Client: How can a small protein grip a surface where histidines and serines, which need hydrogen-bond partners, lie beside greasy side chains and charged ones? That is the problem on bacterial 6-carboxy-5,6,7,8-tetrahydropterin synthase.

The target sequence: MYKLSALQNFSSAHYLNDYNGDCARLHGHNWKVLVEVSAAKLDASGMAVDFKDLNEIAWKVIGKFDHQVINEIEPFKTINPTAENLARYFYEEIKNYLPDNVKMGKIGLWETEKYLVEYCEL

The starting minibinder, 91 residues long: GYEVTVEFEDEDGEEQELTIYSDDDLDLDKPTMMVAILKDKKFLIDVKRADDGDEDDFDVEVFVSGNSYETRASDEEEISDAVIEAIARIQ

Backbone model:
Amino acid sequence: MYKLSALQNFSSAHYLNDYNGDCARLHGHNWKVLVEVSAAKLDASGMAVDFKDLNEIAWKVIGKFDHQVINEIEPFKTINPTAENLARYFYEEIKNYLPDNVKMGKIGLWETEKYLVEYCEL
Amino acid sequence: GYEVTVEFEDEDGEEQELTIYSDDDLDLDKPTMMVAILKDKKFLIDVKRADDGDEDDFDVEVFVSGNSYETRASDEEEISDAVIEAIARIQ
Repeated sequence: MYKLSALQNFSSAHYLNDYNGDCARLHGHNWKVLVEVSAAKLDASGMAVDFKDLNEIAWKVIGKFDHQVINEIEPFKTINPTAENLARYFYEEIKNYLPDNVKMGKIGLWETEKYLVEYCEL
Repeated sequence: GYEVTVEFEDEDGEEQELTIYSDDDLDLDKPTMMVAILKDKKFLIDVKRADDGDEDDFDVEVFVSGNSYETRASDEEEISDAVIEAIARIQ
């Protein structure tokens, strides 16, 4: 079993609605995303997946939010764009673009340099 | 954090107010994502130290609705003027 990881960075702004429906002020972050995948087999070149291809797949999902207000892009028009909800969204959407021989492993998401949210399936 | 509010006269002669803010302090080693508010419209801003070396210049890039415009501030105090210029160039 091979595990492969790519790092992506994007910058965006979001606001969070609180319990009472009040919203916090719009604020920006420099986000970091770890995309981990796995494969059991190598191709003829000895690669599990080309990292260039993994980066392109990851950016197809993540790049939609780059320099955007996250709350203005589905599903975050109605789902609060917490780090947890973003990490799950990235996981589920990237999974859909992976080639058959590559499995989704986990998403790591840093909203700030200090705090990491990870999402994976059991 | 960073927060500045300035008043200026736009190209039509109307008095306007610009607010620029971030929860983060300006970072000389990496971009700072900020928000600008003008006429109740919101703009996303990247501010970073210019890497061409000779001065404490900042590159300022403003984003709205899929468009962007990048300009240069000669120091931290000129960032608001750079944002005003970039907003005018986008629109």

Consultant: The binder meets that mixed surface with its strands and loops. All structures and changes in binding discussed here come from computation, not measurement. Each variant builds on the running best and is compared with it.

Client: Take T to A at position 32, where the binder's strand threonine only grazes target N30.

Consultant: The swap is predicted to be tolerated, with no real change. Alanine also grazes N30, so the hydroxyl probably contributes little. The starting design stays.

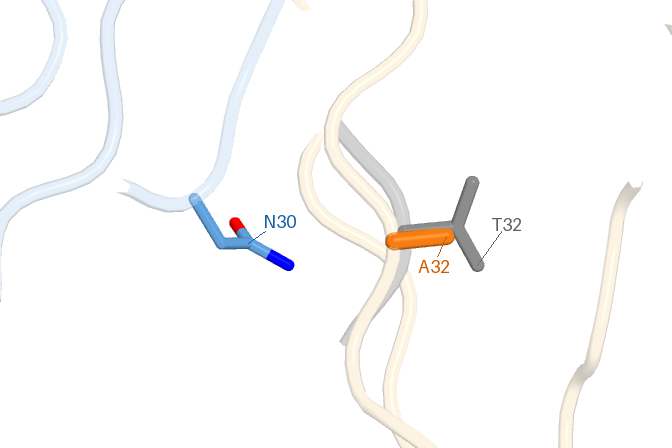
T to A at position 32 beside target N30, with the old side chain gray, the new one orange and target residues blue. Only one of the repeated predictions is pictured each time, with dashes for its possible hydrogen bonds; the text counts only contacts that most of the models share.

Client: What about V to L at position 35? This strand valine rests on target L26 and H27.

Consultant: It ranks about the same and is not kept. Leucine also reaches target A13 and G28, but neighboring contacts shift, perhaps canceling any gain.

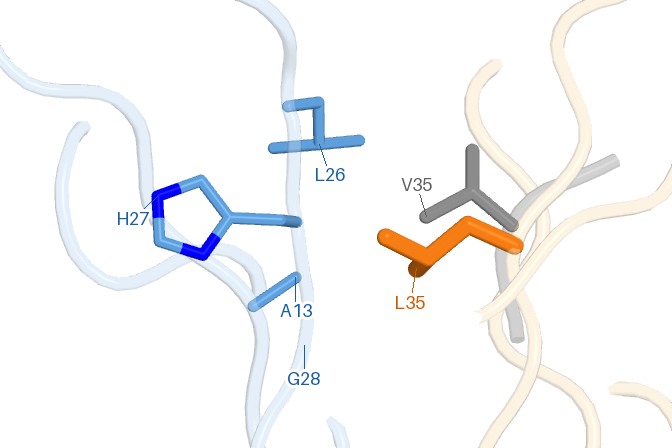
V to L at position 35, with target A13, L26, H27 and G28.

Client: And Y to E at position 21? The strand tyrosine lies against target R25 and L26 and hydrogen-bonds to the L26 backbone.

Consultant: That comes out ahead in the prediction and becomes the running best. Yet glutamate only brushes R25, and binder E3 loses its salt bridge to that arginine. Packing shifts elsewhere, but the contacts don't explain the gain.

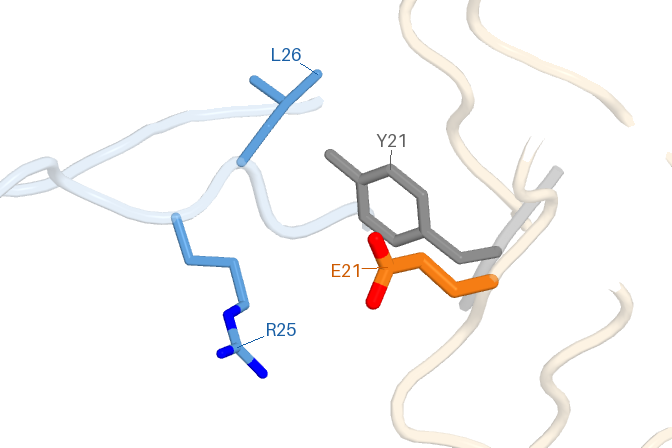
Y to E at position 21, with target R25 and L26.

Client: Next is F to M at position 63, whose ring sits on target H67 from another strand.

Consultant: Computed binding goes down sharply, and no reliable bound arrangement emerges. A flexible methionine may be a poor substitute for a flat ring against histidine. Phenylalanine stays.

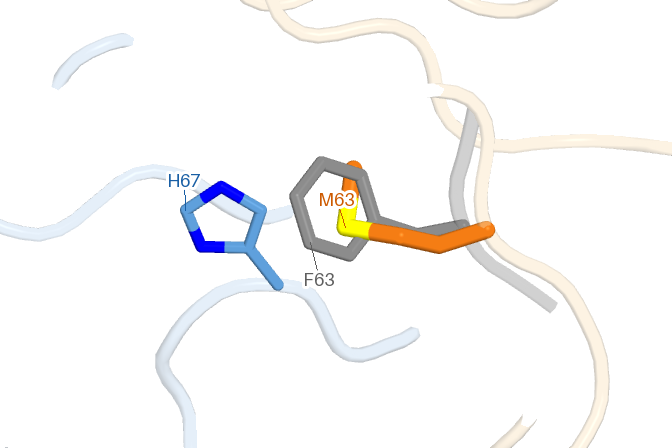
F to M at position 63, with target H67.

Client: Suppose we combine E to W at position 21 with M to F at position 33. The glutamate brushes target R25, while the strand methionine touches target S11, G28 and H29.

Consultant: The pair is computed to be favorable, and both swaps carry forward. Tryptophan covers R25 and L26 and restores the backbone hydrogen bond. Phenylalanine keeps methionine's contacts and adds target S12. Binder E3 regains its salt bridge, and binder K42 forms one with target E72. Broad rings plausibly fit these patches well, but neither swap can be credited alone.

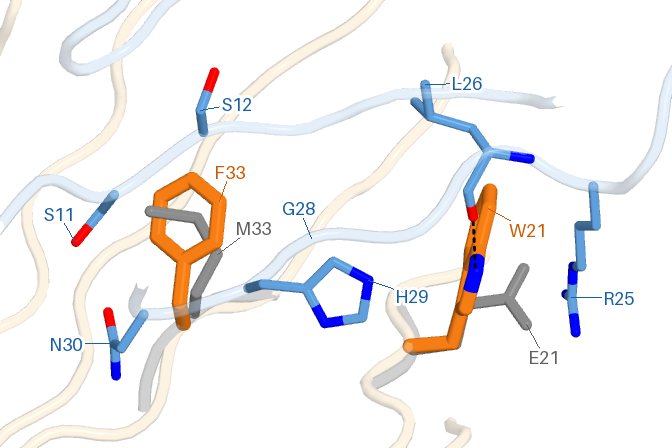
E to W at position 21 and M to F at position 33, with target S11, S12, R25, L26, G28 and H29.

Client: How about P to H at position 31? The backbone of this loop proline hydrogen-bonds to target N30.

Consultant: The ranking hardly moves, so proline remains. Histidine keeps the same bond, which fits a contact made through the main chain.

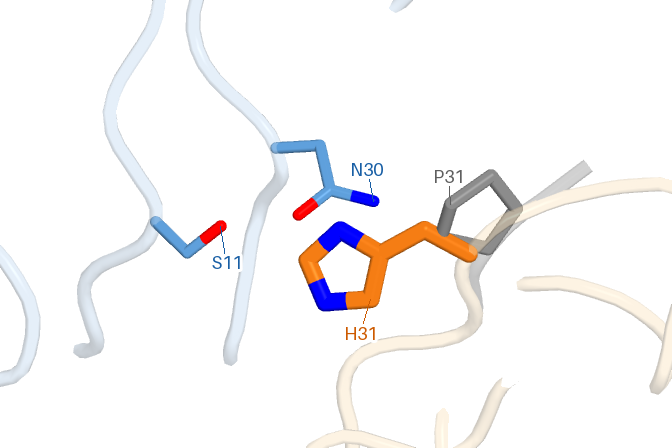
P to H at position 31, with target S11 and N30.

Client: Consider W to Y at position 21 with V to I at position 35. Both old residues touch target L26, and the tryptophan also covers target R25 and bonds to the L26 backbone.

Consultant: This variant ranks worse and is dropped. Tyrosine preserves tryptophan's contacts and isoleucine adds target H27, but binder K42 loses both target V69 and its salt bridge to E72. That loss may matter, though either swap could cause it.

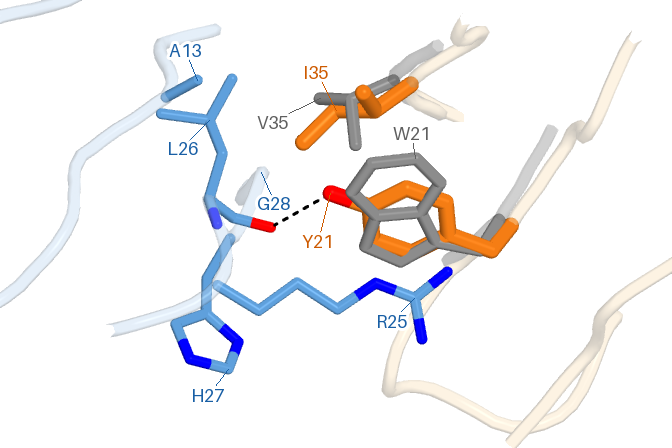
W to Y at position 21 and V to I at position 35, with target R25, L26 and H27.

Client: What does T to I at position 32 do, given the threonine's faint contact with target N30?

Consultant: Computed binding is essentially unchanged, and threonine stays. Isoleucine, like alanine, just skims N30, suggesting that this side chain matters little to the interface.

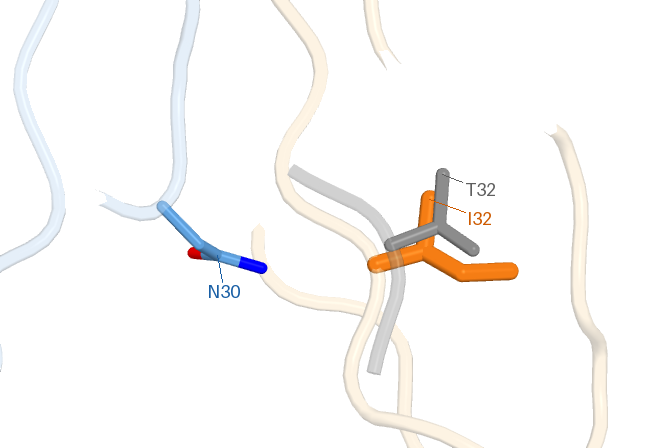
T to I at position 32, with target N30.

Client: Now D to G at position 23 with P to R at position 31. In the running best, the loop aspartate leans on target H27 and hydrogen-bonds to it, and the proline's backbone bonds to target N30.

Consultant: Together they are predicted to be very damaging, and neither is kept. Glycine loses H27 and only skims target G28. Arginine bonds to target S11, but the N30 bond disappears, and binder F33 leaves target H29. Losing those polar anchors could explain it, though the blame can't be divided.

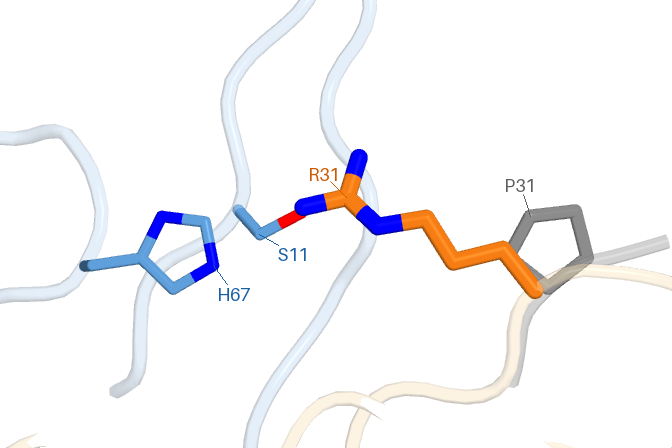
P to R at position 31, with target S11 and H67.

Client: What of D to Q at position 23 with L to F at position 44? The aspartate bonds to target H27, and the strand leucine nestles against target H67 and Q68.

Consultant: The variant falls far behind in the prediction, with no trustworthy model of the complex, and is discarded. Glutamine may overreach the histidine, or phenylalanine may crowd its neighbors.

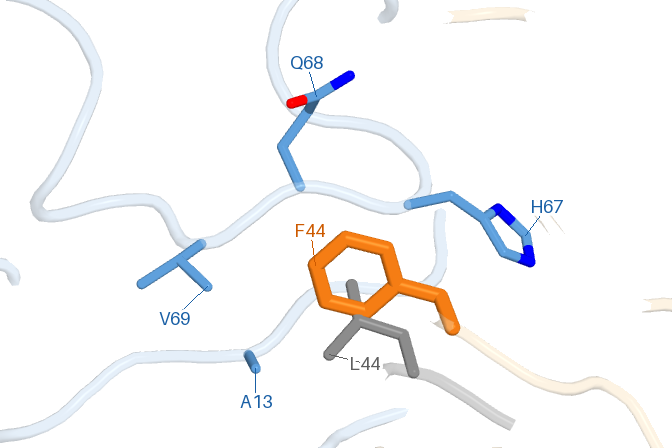
L to F at position 44, with target A13, H67, Q68 and V69.

Client: Take W to Y at position 21 with F to E at position 63. Those old rings cover target R25 and L26, and target H67, respectively.

Consultant: It ranks much worse, yields no dependable placement, and is set aside. The earlier methionine result makes me suspect the lost ring at position 63, but tyrosine could contribute.

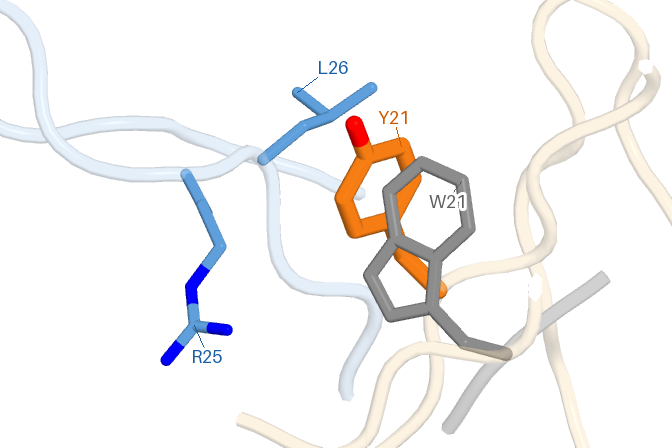
W to Y at position 21, with target R25 and L26.

Client: And L to H at position 44 alone, replacing the leucine against target H67 and Q68?

Consultant: That is computed to be strongly unfavorable, leaving the binding arrangement uncertain. The spot probably suits a nonpolar, aliphatic side chain better than a rigid polar ring. Leucine is retained.

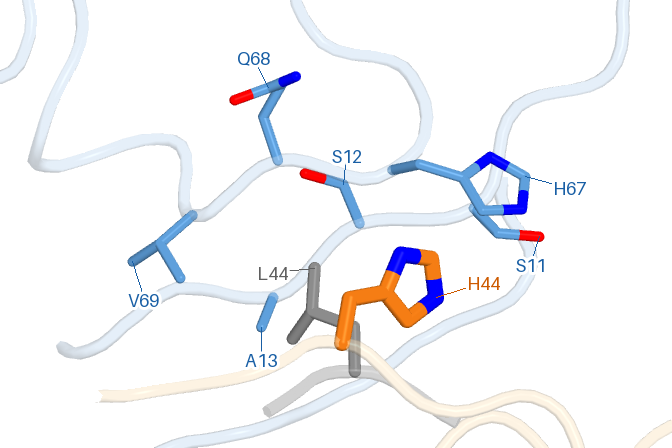
L to H at position 44, with target A13, H67, Q68 and V69.

Client: How does P to K at position 31 fare? The proline offers its backbone bond to target N30.

Consultant: Computed binding goes up, making this the running best. Lysine keeps that bond and adds one to target S11. Holding both may be the advantage, since histidine holds only N30 and the arginine variant only S11.

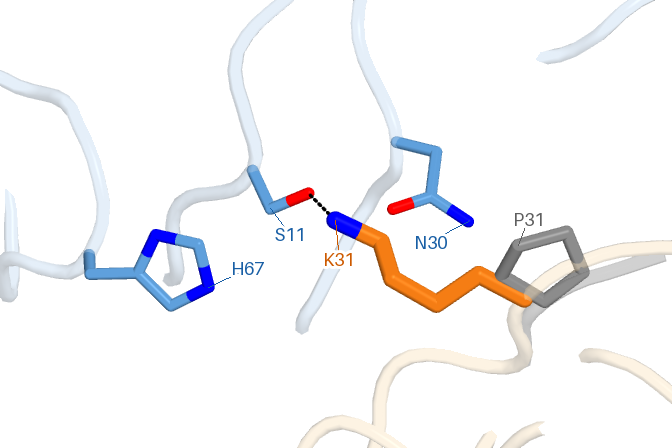
P to K at position 31, with target S11 and N30.

Client: Next, W to Y at position 21 with D to R at position 46. The tryptophan lies over target R25 and L26, while the strand aspartate touches and hydrogen-bonds to target H67.

Consultant: The combination ranks far worse and is dropped. With no convincing complex to inspect, this variant alone can't show which swap is responsible.

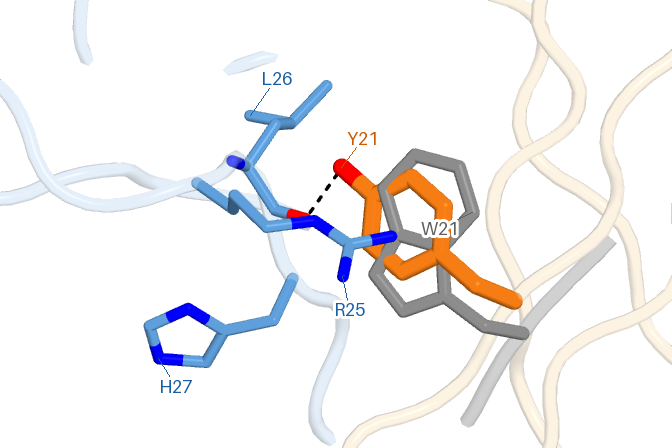
W to Y at position 21, with target R25, L26 and H27.

Client: Then what about D to R at position 46 by itself, replacing that partner of target H67?

Consultant: It is predicted to be severely damaging, again without a reliable complex, so this swap suffices for a loss like the previous one. A short carboxylate can accept a hydrogen bond from histidine, whereas a long, positive arginine probably fits badly. Aspartate stays.

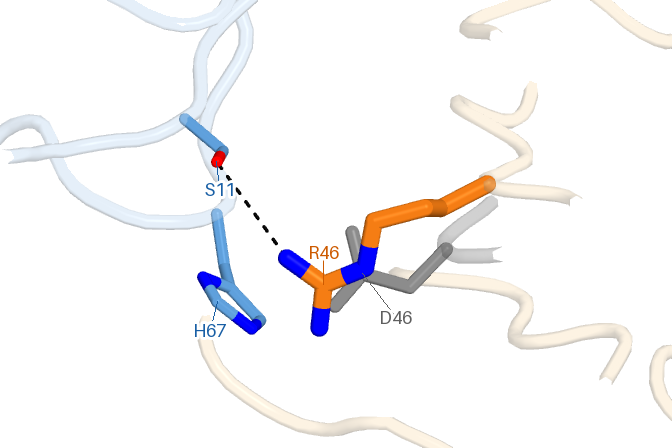
D to R at position 46, with target S11 and H67.

Client: Consider T to S at position 19, a strand threonine just within reach of target R25.

Consultant: The prediction comes out level, and the swap isn't adopted. Serine makes no lasting target contact, so the original touch seems dispensable.

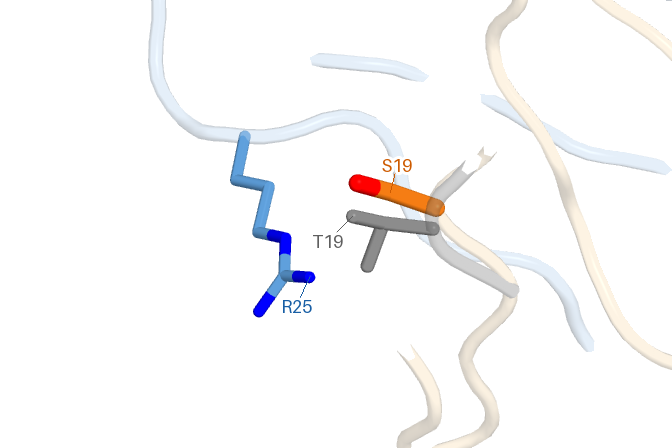
T to S at position 19, with target R25.

Client: And W to K at position 21 with D to N at position 23? The tryptophan covers target R25 and L26 and bonds to the L26 backbone, and the aspartate bonds to target H27.

Consultant: They come out behind in the prediction and aren't kept. Lysine bonds to the backbone of target A24 instead, asparagine only grazes target H27, G28 and H29, and binder E3 loses its salt bridge. Charge repulsion from R25 or the missing H27 bond could each contribute.

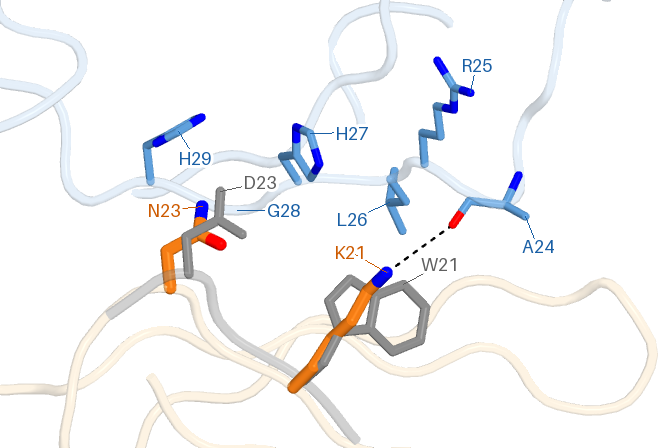
W to K at position 21 and D to N at position 23, with target A24, R25, L26 and H27.

Client: What about F to Y at position 33? The ring sits against target S11, S12, G28 and H29.

Consultant: Computed binding drops steeply, so phenylalanine stays. Tyrosine keeps those contacts and even adds target H67, so the contacts alone don't explain it. Its hydroxyl may be buried without a hydrogen-bond partner.

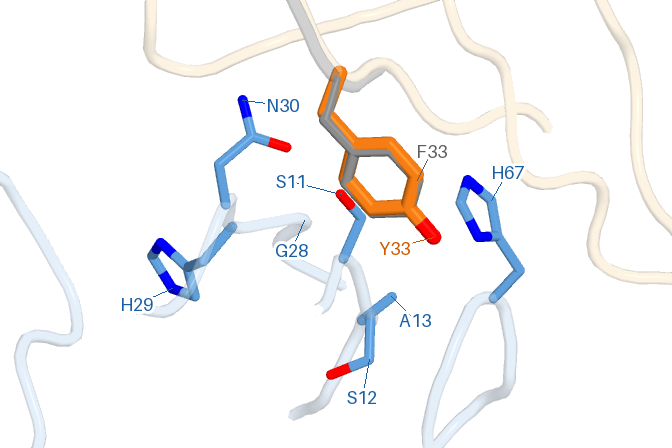
F to Y at position 33, with target S11, S12, G28, H29 and H67.

Client: Which design is best overall?

Consultant: The one combining Y to W at position 21, P to K at position 31 and M to F at position 33. It ranks far better than the start, and its interface is predicted with confidence.

Its sequence: GYEVTVEFEDEDGEEQELTIWSDDDLDLDKKTFMVAILKDKKFLIDVKRADDGDEDDFDVEVFVSGNSYETRASDEEEISDAVIEAIARIQ

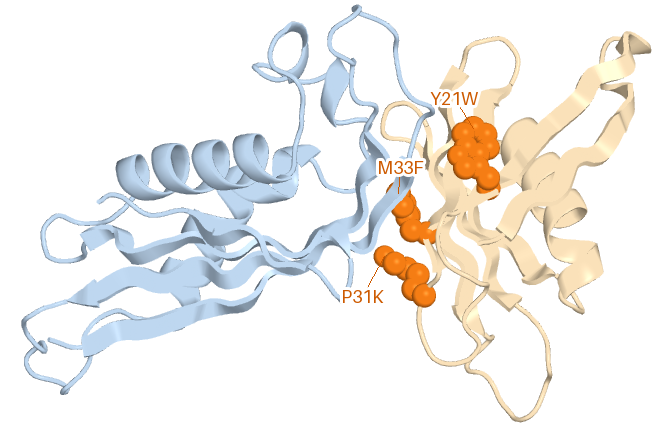
The final complex, with the target pale blue, the binder pale orange and side chains that differ from the start as orange spheres.

Client: So what does this target want from a binder?

Consultant: Around target H67, the predictions favor an aromatic ring, an aliphatic side chain and a short acid: binder F63, L44 and D46. They favor binder F33 against target S11, S12, G28 and H29, and binder K31 linking target S11 and N30.

Less firmly, since the evidence comes from paired swaps, they favor binder W21 over target R25 and L26, and binder D23 bonding to target H27. Binder V35 adds nonpolar contact with L26. Binder E3, K30 and K42 form modelled salt bridges with target R25, E113 and E72, respectively, though none is swapped directly.

Binder positions 19 and 32 look permissive. The predictions argue against losing the ring at 63, histidine at 44, arginine at 46 and an added hydroxyl at 33.